# Reading a charged helical surface, one antibody edit at a time

How does an antibody hold a surface that is greasy in one spot and charged in the next? The target is a YCII-related domain-containing protein from Croceicoccus, and the sequence shown may be only one domain of it. The site is mostly helical. A small hydrophobic patch of leucine, proline and valine sits among lysines, arginines, aspartates and glutamates. A binder has to fill the patch with side chains of the right shape while meeting each nearby charge with an opposite charge or a hydrogen bond.

The binder is an antibody Fv, with a heavy chain (HC) and a light chain (LC). Every structure and every outcome below comes from computation, not from a laboratory measurement, and whether any of these designs really binds is unknown.

Target sequence: MFILDITYTAPTERMDELLPDHVAWLEKGRDAGRFVAWGRKVPRTGGMVFAVGVRVEIEAEAQRDPFVANGAASVTVIEFDAKFAAEGLEALRR

Starting antibody, the first parent sequence: VH: QVQLVESGGGVVQPGRSLRLSCAASGFTFSSSYMHWVRQAPGKGLEWVAVMRGITGDTDYVDSVKGRFTISRDNSKNTLYLQMNRLRAEDTAVYYCARDPEKLVEIDGFYYYLGMDVWGQGTTVTVSS VL: DIQMTQSPSSLSASVGDRVTITCRASQGILKSLGWYQQKPGKAPKRLIYAASILQSGVPSRFSGSGSGTEFTLTISSVQPEDFVTYYCLQLFSTLRTFGGGTKVEIK

A model of the two together, with the target as the first chain:
């Protein structure tokens, strides 16, 4: 399991301009079975994407995020080895 | 004024190829999401393909995968659909459509508006 | 693929009737659904997006509702120009899927 830890580096207005492209990237990843969950940080300073796959491919995919590719955010790829997941959250252990 | 005009339809034999064109005007073509949608005679709408603006990513309905290729020429504001190894079931009116790449937020979730501008279509007939 | 089951495939109505059309999705799609109208020989026109938001310029007799797997389009008092075909479209998957369509015919 990987977490794409996304941090905004541009003003809110710029993030909103790119948001439709960012959402399309997320949905493509979900449809491919690569992204299993995502959300926005509170307060709105970035987001997180939960991904399955191999590190090299996930790192390459993280750079294709329109936020990252357009210089509006940075991303850190964190590998997460889930030791427990509640019933119904088994995807976290992938 | 946003406008889409399809062309390149015709009558062809099974196994042959056609290339459809969609000339676009009145909006920023290179960053827009563009779709092909078809409608067989007397039948419903079927989504065929998309080309995403910035990334250039494409997706296709399974029945055309490997046979159809969506592409664009941003210098000509033109979308294409290359259709190879045509079959009788590909007979349809083919529409191009713009997706404006806009979202609405409802209860913390984002939703696309969908295709807002359509051409008038071009007819492809595949028969022996 | 997300399958969209639209019902009925056709219906008959008189001017002034309330008309209800249903789409069911094969999986949860939240509110990722649009409604389209198509007149014979014409390209489709968007009526409703995000399940319930009326497109600007569309008459208020049209309304949409639903979330998850079940969605409805309602015409509160059908008018002569409304006797055409309607489609739902799911926008949850990057592989878009239309419903089979509903033809509204004059009784």
């Amino acid at each position: 399991m990987f977490i794409l830890d996304i941090t905004y580096t541009a003003p809110t207005e710029r993030m909103d301009e790119l948001l439709p492209d960012h959402v399309a990237w997320l949905e493509k990843g979900r449809d491919a079975g690569r992204f299993v969950a995502w959300g926005r940080k509170v307060p709105r300073t970035g987001g997180m994407v939960f991904a399955v796959g191999v590190r090299v491919e996930i790192e390459a995919e993280a750079q294709r995020d329109p936020f990252v590719a357009n210089g509006a955010a940075s991303v850190t790829v964190i590998e997460f080895d889930a030791k427990f997941a509640a019933e119904g959250l088994e995807a976290l252990r992938r | 004024q946003v406008q889409l005009v399809e062309s390149g339809g015709g009558v062809v034999q099974p196994g042959r190829s056609l290339r459809l064109s969609c000339a676009a005007s009145g909006f920023t073509f290179s960053s827009s999401y563009m779709h092909w949608v078809r409608q067989a005679p007397g039948k419903g709408l079927e989504w065929v393909a998309v080309m995403r603006g910035i990334t250039g990513d494409t997706d296709y309905v399974d029945s055309v995968k490997g046979r159809f290729t969506i592409s664009r020429d941003n210098s000509k504001n033109t979308l294409y659909l290359q259709m190879n190894r045509l079959r009788a079931e590909d007979t349809a009116v083919y529409y191009c459509a713009r997706d404006p790449e806009k979202l609405v937020e409802i209860d913390g979730f984002y939703y696309y508006l969908g295709m807002d501008v359509w051409g008038q279509g071009t007819t492809v007939t595949v028969s022996s | 693929d997300i399958q969209m089951t639209q019902s009925p495939s056709s219906l008959s109505a008189s001017v002034g009737d309330r008309v209800t059309i249903t789409c069911r999705a094969s999986q949860g799609i939240l509110k990722s659904l649009g409604w389209y109208q198509q007149k014979p020989g014409k390209a489709p026109k968007r009526l409703i997006y995000a399940a319930s938001i009326l497109q600007s310029g569309v008459p208020s007799r049209f309304s949409g509702s639903g979330s998850g797997t079940e969605f409805t389009l309602t015409i509160s008092s059908v008018q002569p120009e409304d006797f055409v075909t309607y489609y739902c479209l799911q926008l949850f998957s990057t592989l878009r899927t239309f419903g089979g369509g509903t033809k509204v015919e004059i009784k």

Residues are numbered sequentially along each chain, not by an antibody scheme. Each trial edits the parent sequence, which is the best design so far.

## Trial 1: HC L103->F with LC S93->Y

HC L103, in CDR-H3, sits in the greasy patch against target L19, P20 and V23. LC S93, in CDR-L3, only grazes target R30 and D31. Are L103->F and S93->Y, made together, deleterious to binding of the target?

Yes, the pair is predicted to be strongly deleterious, and the parent sequence stays. The model finds no reliable placement for the variant, so there are no new contacts to read. Both new side chains are much bulkier than the old ones, which may be the trouble, but this trial can't say which one matters.

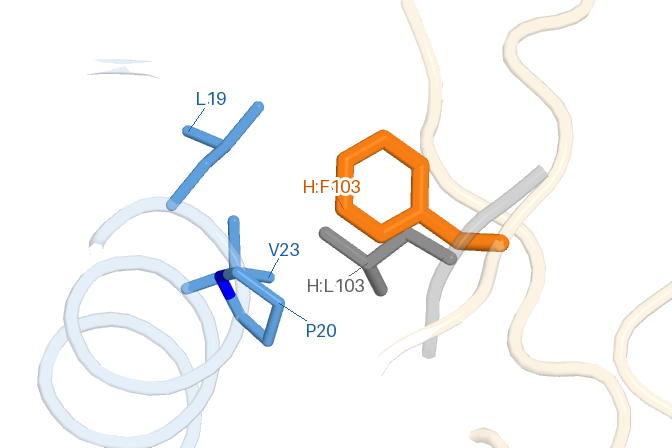
Close-up of HC L103->F near target L19, P20 and V23, with the old side chain in gray, the new one in orange and the target's residues in blue. Throughout, dashed lines are the polar contacts of just the one model drawn; the text goes by what most predictions agree on, which may be fewer bonds.

## Trial 2: HC Y110->D with LC S93->R

HC Y110, also in CDR-H3, lies against target L19 and R40 and hydrogen-bonds to R40. LC S93 is again the light-chain site, close to target R30 and D31. Tell me: do Y110->D and S93->R compromise binding?

Yes, binding is predicted to be badly compromised, and the edits are dropped. Again no trustworthy pose emerges. Aspartate could in principle attract R40, but it is small and charged, so it probably can't replace the tyrosine ring against L19. The share due to S93->R is unknown.

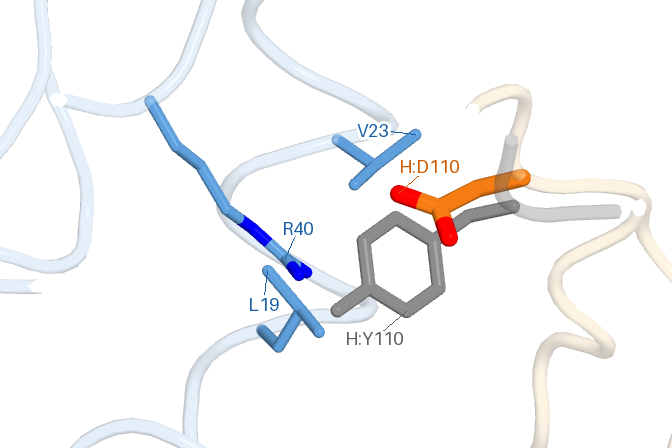
Close-up of HC Y110->D with target L19, V23 and R40.

## Trial 3: HC D59->L with LC L91->N

HC D59, in CDR-H2, forms a salt bridge with target K28. LC L91, in CDR-L3, makes only slight contact with target E27. What is the expected binding outcome of D59->L plus L91->N?

Probably much diminished binding, so the parent sequence is unchanged. The variant's position on the target is too uncertain to interpret. One plausible reason is that leucine has no charge to offer K28, though the light-chain edit can't be ruled out as a contributor.

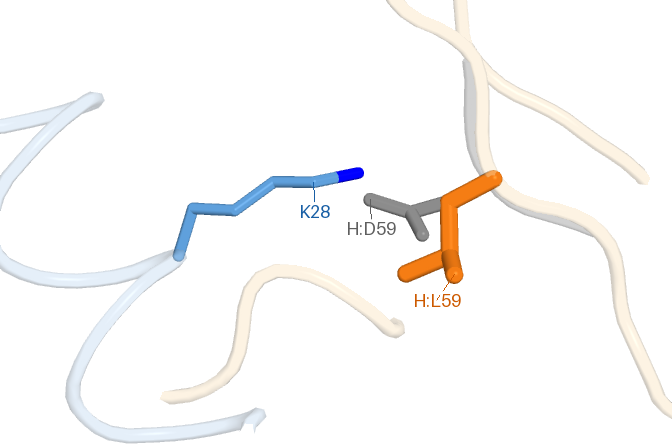
Close-up of HC D59->L beside target K28, with the variant laid onto the earlier design's pose.

## Trial 4: HC Y33->Q with HC Y110->R

HC Y33, in CDR-H1, hydrogen-bonds to target D21. HC Y110 still has its contacts with L19 and R40. Is the combination of Y33->Q and Y110->R deleterious to binding?

Yes, it is predicted to be deleterious by a wide margin, and neither edit is kept. The model can't place this variant with confidence either. Arginine at 110 would bring a positive charge towards the target's own R40, a likely source of repulsion. The effect of Y33->Q is not separated out.

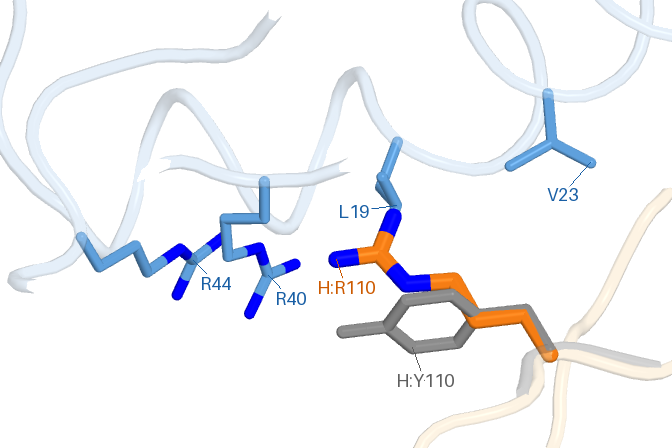
Close-up of HC Y110->R with target L19, V23, R40 and R44, with the variant laid onto the earlier design's pose.

## Trial 5: HC I54->T

HC I54, in CDR-H2, is a greasy side chain that just brushes target D21. Does I54->T, on its own, compromise binding?

It doesn't; it is predicted to strengthen it, and T54 joins the parent sequence. The new threonine hydrogen-bonds to D21, and nearby HC D57 gains a salt bridge with K28. A polar hydroxyl probably suits an aspartate better than a hydrocarbon side chain does.

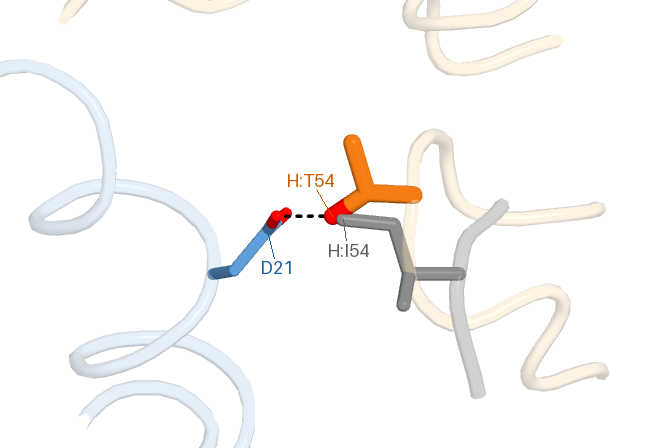
Close-up of HC I54->T next to target D21.

## Trial 6: HC T55->W with LC F92->D

HC T55, in CDR-H2, has slight contact with target D21 and P66. LC F92, in CDR-L3, lies against target R30 and hydrogen-bonds to it through its own backbone. What is the expected binding outcome of T55->W and F92->D?

Probably diminished binding, so the parent sequence holds. Yet the new contacts look generous: W55 spreads over D21, A24, W25 and P66, while D92 keeps the backbone hydrogen bond and adds a salt bridge with R30. The contacts don't explain the decline, nor do they show which edit causes it.

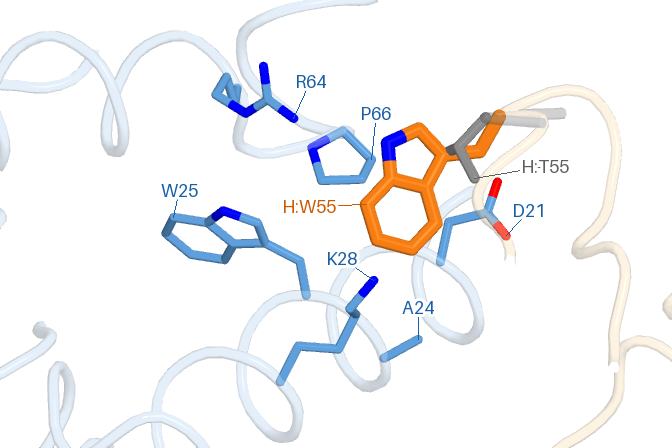
Close-up of HC T55->W with target D21, A24, W25, K28, R64 and P66.

## Trial 7: HC R52->Q

HC R52, in CDR-H2, places its positive charge close to target K28, which is also positive. Is R52->Q deleterious to binding?

Yes, it is predicted to be deleterious, and R52 stays for now. Q52 makes only marginal contact with target A24. Around it, HC D57 no longer rests against K28, and HC L103 loses its contact with V23. Relieving the like charges is evidently not enough here, perhaps because of those neighboring losses.

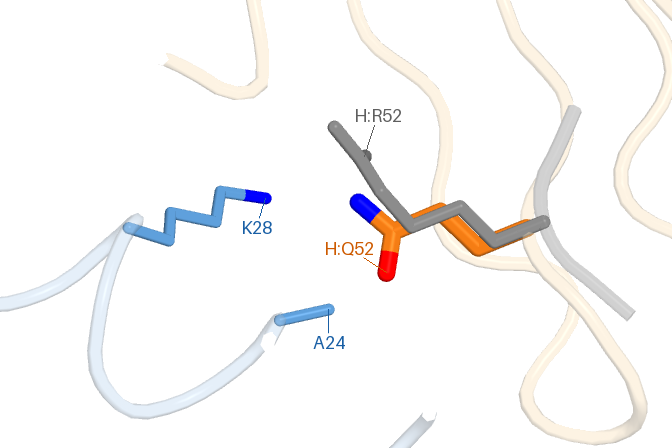
Close-up of HC R52->Q with target A24 and K28.

## Trial 8: HC D57->S with LC S93->G

HC D57, in CDR-H2, holds target K28 by a salt bridge and close packing. In the current parent sequence, LC S93 hydrogen-bonds to target D31. Do D57->S and S93->G compromise binding?

Yes, binding is predicted to be severely compromised, and both edits are discarded. No dependable pose is available. Serine can't supply the charge that pairs with K28, and glycine has no side chain to reach D31, so either loss could contribute.

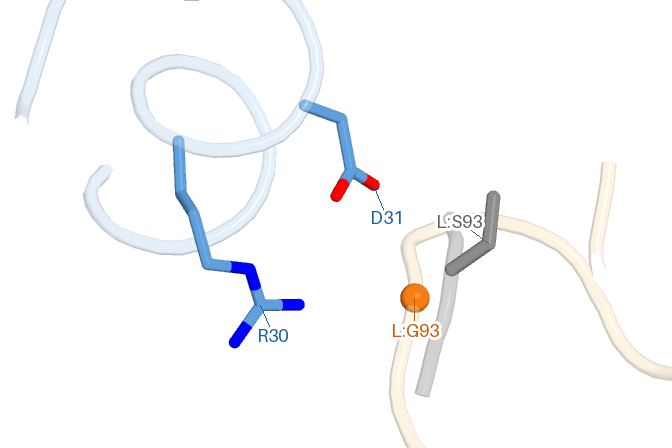
Close-up of LC S93->G with target R30 and D31.

## Trial 9: HC R52->M with LC S93->R

HC R52 still sits near the like charge of target K28, and LC S93 still hydrogen-bonds to D31. What is the expected binding outcome when R52->M and S93->R are combined?

Probably diminished binding; the parent sequence remains. Locally, both edits make contacts: M52 lies along K28, and R93 forms a salt bridge with D31. Elsewhere, HC Y33 loses its hydrogen bonds to D21 and to the backbone of P20, and D57 loses its packing against K28. Those losses may outweigh the local gains.

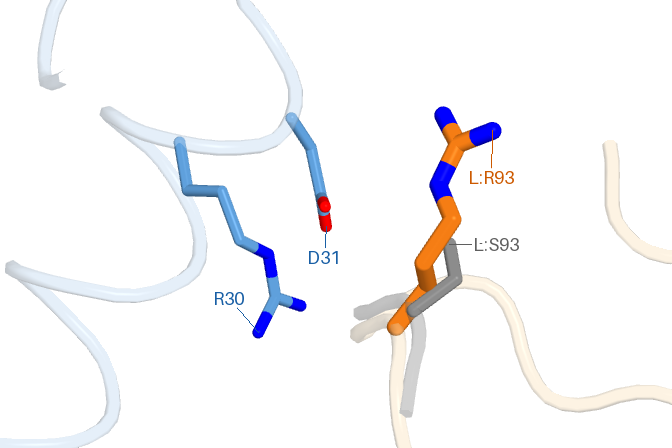
Close-up of LC S93->R with target R30 and D31.

## Trial 10: HC L103->F

Here L103->F is tried without a partner. HC L103 still fills the patch formed by target L19, P20 and V23. Is this single edit deleterious to binding?

Yes, it is predicted to be strongly deleterious, and L103 is retained. The model again gives no pose worth reading. Since both residues are hydrophobic, shape is the likelier issue: a rigid aromatic ring may not fit where leucine does. The edit is damaging enough alone that Trial 1 needs no blame placed on LC S93->Y.

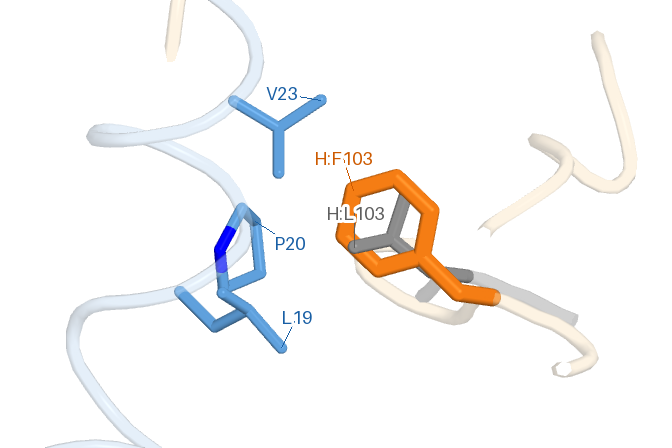
Close-up of HC L103->F at target L19, P20 and V23.

## Trial 11: HC L103->Y with HC Y112->V

HC L103 keeps its place in the patch. HC Y112, also in CDR-H3, lies against target P20 and V23, and its side chain hydrogen-bonds to the backbone of P20 and A24. Do L103->Y and Y112->V compromise binding?

Yes, binding is predicted to be heavily compromised, and the parent sequence is kept. The variant has no well-defined position. Valine can't make the side-chain hydrogen bonds that Y112 makes, and Y103 is another bulky ring in leucine's place. The two effects can't be separated.

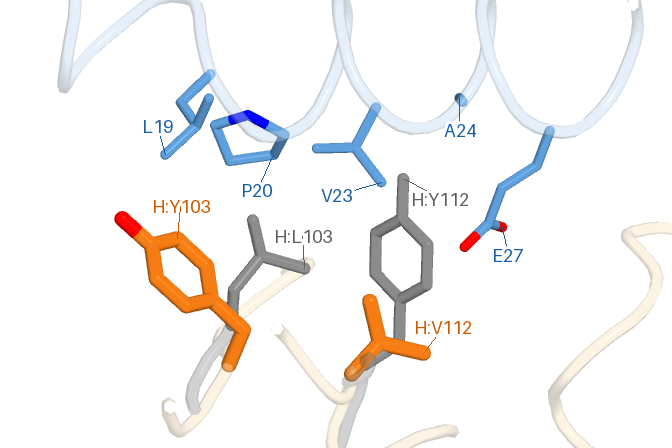
Close-up of HC L103->Y and HC Y112->V with target L19, P20, V23, A24 and E27, with the variant laid onto the earlier design's pose.

## Trial 12: HC Y112->L with LC T94->D

HC Y112 has the contacts just described. LC T94, in CDR-L3, lies against target E27 and K28 and hydrogen-bonds to D31 through both its backbone and its side chain. What is the expected binding outcome of Y112->L and T94->D?

Probably far weaker binding, so neither edit is carried forward. The computed pose is too unsure to show what replaces the old contacts. Aspartate at 94 would put a negative charge near E27 and D31, a likely repulsion, while leucine at 112 gives up hydrogen bonding. Either could be responsible.

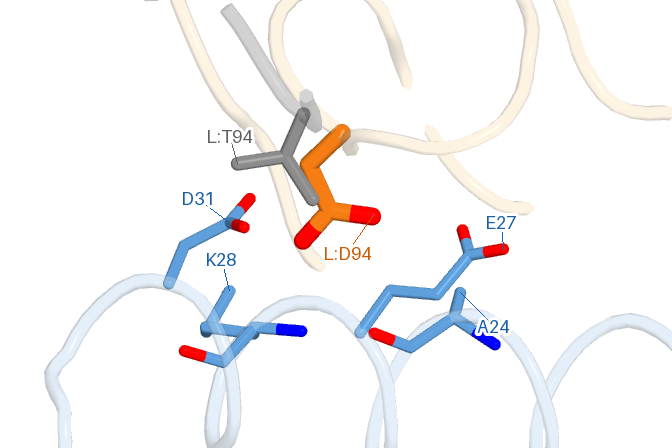
Close-up of LC T94->D with target A24, E27, K28 and D31.

## Trial 13: HC D57->L with HC L103->V

HC D57 pairs with target K28, and HC L103 fills the patch at L19, P20 and V23. Are D57->L and L103->V together deleterious to binding?

Yes, they are predicted to be highly deleterious, and the parent sequence is untouched. Once more there is no reliable pose. Leucine at 57 removes the charge facing K28, and valine at 103 is smaller than leucine and may leave the patch underfilled. The trial doesn't divide the blame.

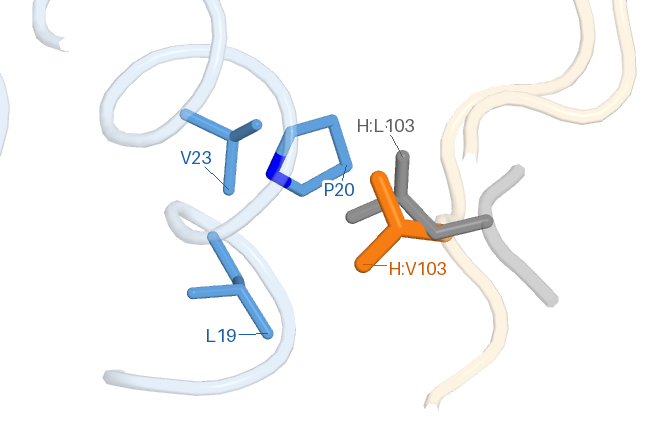
Close-up of HC L103->V with target L19, P20 and V23.

## Trial 14: HC R52->Y with HC Y112->W

HC R52 is still close to the like charge of target K28. HC Y112 still touches P20 and V23 and hydrogen-bonds to the backbone of P20 and A24. Do R52->Y and Y112->W compromise binding?

They don't; together they are predicted to strengthen it greatly, and both enter the parent sequence. Y52 rests on A24. W112 covers P20, V23, A24 and E27 and hydrogen-bonds to E27, although D57 loses its packing against K28. The broader aromatic surface probably helps, but the credit belongs to the pair.

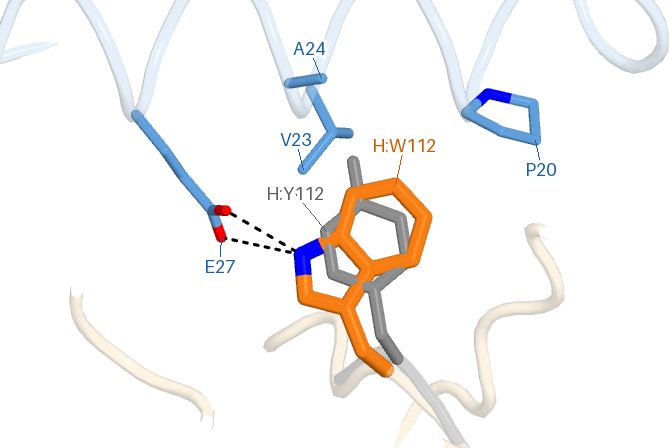
Close-up of HC Y112->W with target P20, V23, A24 and E27.

## Trial 15: HC D59->T with HC E101->Q

By now HC D59 has only faint contact with target K28. HC E101, in CDR-H3, holds its negative charge close to target D21, which is also negative. What is the expected binding outcome of D59->T and E101->Q?

Probably improved binding, and both edits are adopted. T59 touches K28 as lightly as D59 did. Q101 settles against P20, and HC Y33 gains a hydrogen bond to the backbone of D21. Removing a negative charge beside D21 is a likely benefit, though the edits were not tested apart.

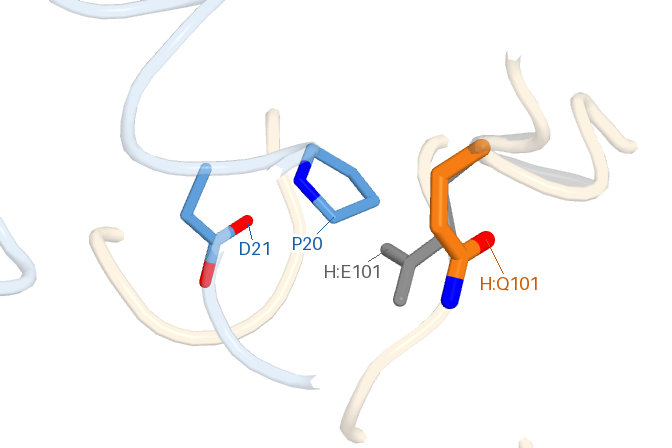
Close-up of HC E101->Q with target P20 and D21.

## Trial 16: HC Y110->F

HC Y110 lies against target L19 and hydrogen-bonds to R40. Phenylalanine keeps the ring but lacks the hydroxyl. Is Y110->F deleterious to binding?

No, it is predicted to be roughly neutral, so the parent sequence keeps its tyrosine. F110 still covers L19 and now also rests against R40. That added contact may offset the lost hydrogen bond.

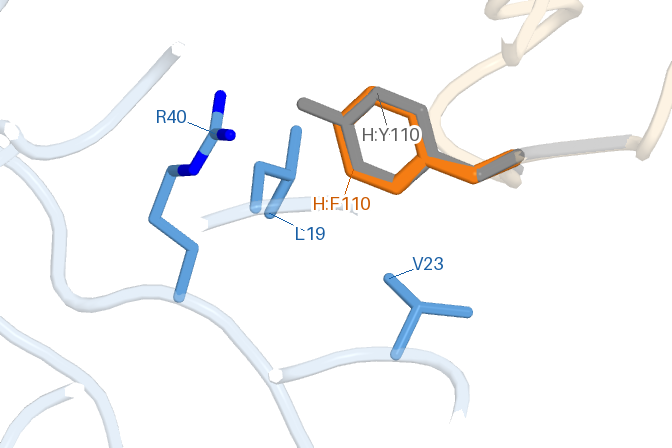
Close-up of HC Y110->F with target L19, V23 and R40.

## The best design and what this target wants

The best design overall is the parent sequence as it stood after Trial 15. It carries HC R52->Y, I54->T, D59->T, E101->Q and Y112->W, and is predicted to bind far better than the starting antibody.

Final sequence: VH: QVQLVESGGGVVQPGRSLRLSCAASGFTFSSSYMHWVRQAPGKGLEWVAVMYGTTGDTTYVDSVKGRFTISRDNSKNTLYLQMNRLRAEDTAVYYCARDPQKLVEIDGFYYWLGMDVWGQGTTVTVSS VL: DIQMTQSPSSLSASVGDRVTITCRASQGILKSLGWYQQKPGKAPKRLIYAASILQSGVPSRFSGSGSGTEFTLTISSVQPEDFVTYYCLQLFSTLRTFGGGTKVEIK

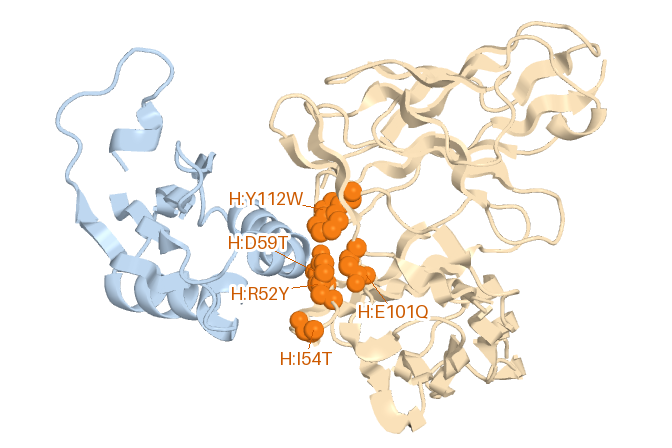
The whole final complex, with the target in pale blue, the binder in pale orange and the side chains that differ from the start as orange spheres.

The predictions favor a heavy chain that fills the greasy patch precisely. Position 103 wants leucine: phenylalanine fails alone, and tyrosine and valine fail in pairs. Position 112 favors a large aromatic that can also hydrogen-bond. Tryptophan appears in the strongest gain, shared with R52->Y, while valine and leucine appear only in losing pairs. Position 110 wants an aromatic ring, with tyrosine and phenylalanine about equal; aspartate and arginine both sit in failed pairs.

Around the patch, the predictions favor matching each charge. Near target D21, threonine at 54 and tyrosine at 33 supply hydrogen bonds, and uncharged glutamine at 101 looks preferable to glutamate. Near K28, aspartate at 57 is worth keeping, since both pairs that removed it did badly. Position 59 depends more on context: leucine there belonged to a failed pair in the starting antibody, but threonine was accepted once D57 had taken up K28. At 52, losing arginine's charge is not enough, as glutamine shows; tyrosine is the best option seen, with its share of the gain unproven.

On the light chain, the final model keeps F92 against R30 and T94 beside E27 and D31. No light-chain edit was carried forward, but none was tested alone, so the case for leaving S93, F92 and T94 as they are is suggestive only.

What to avoid, then, is a misshapen side chain at 103, a small or charged one at 110, and like charges facing each other. Extra contacts are no guarantee either, as T55->W with F92->D shows.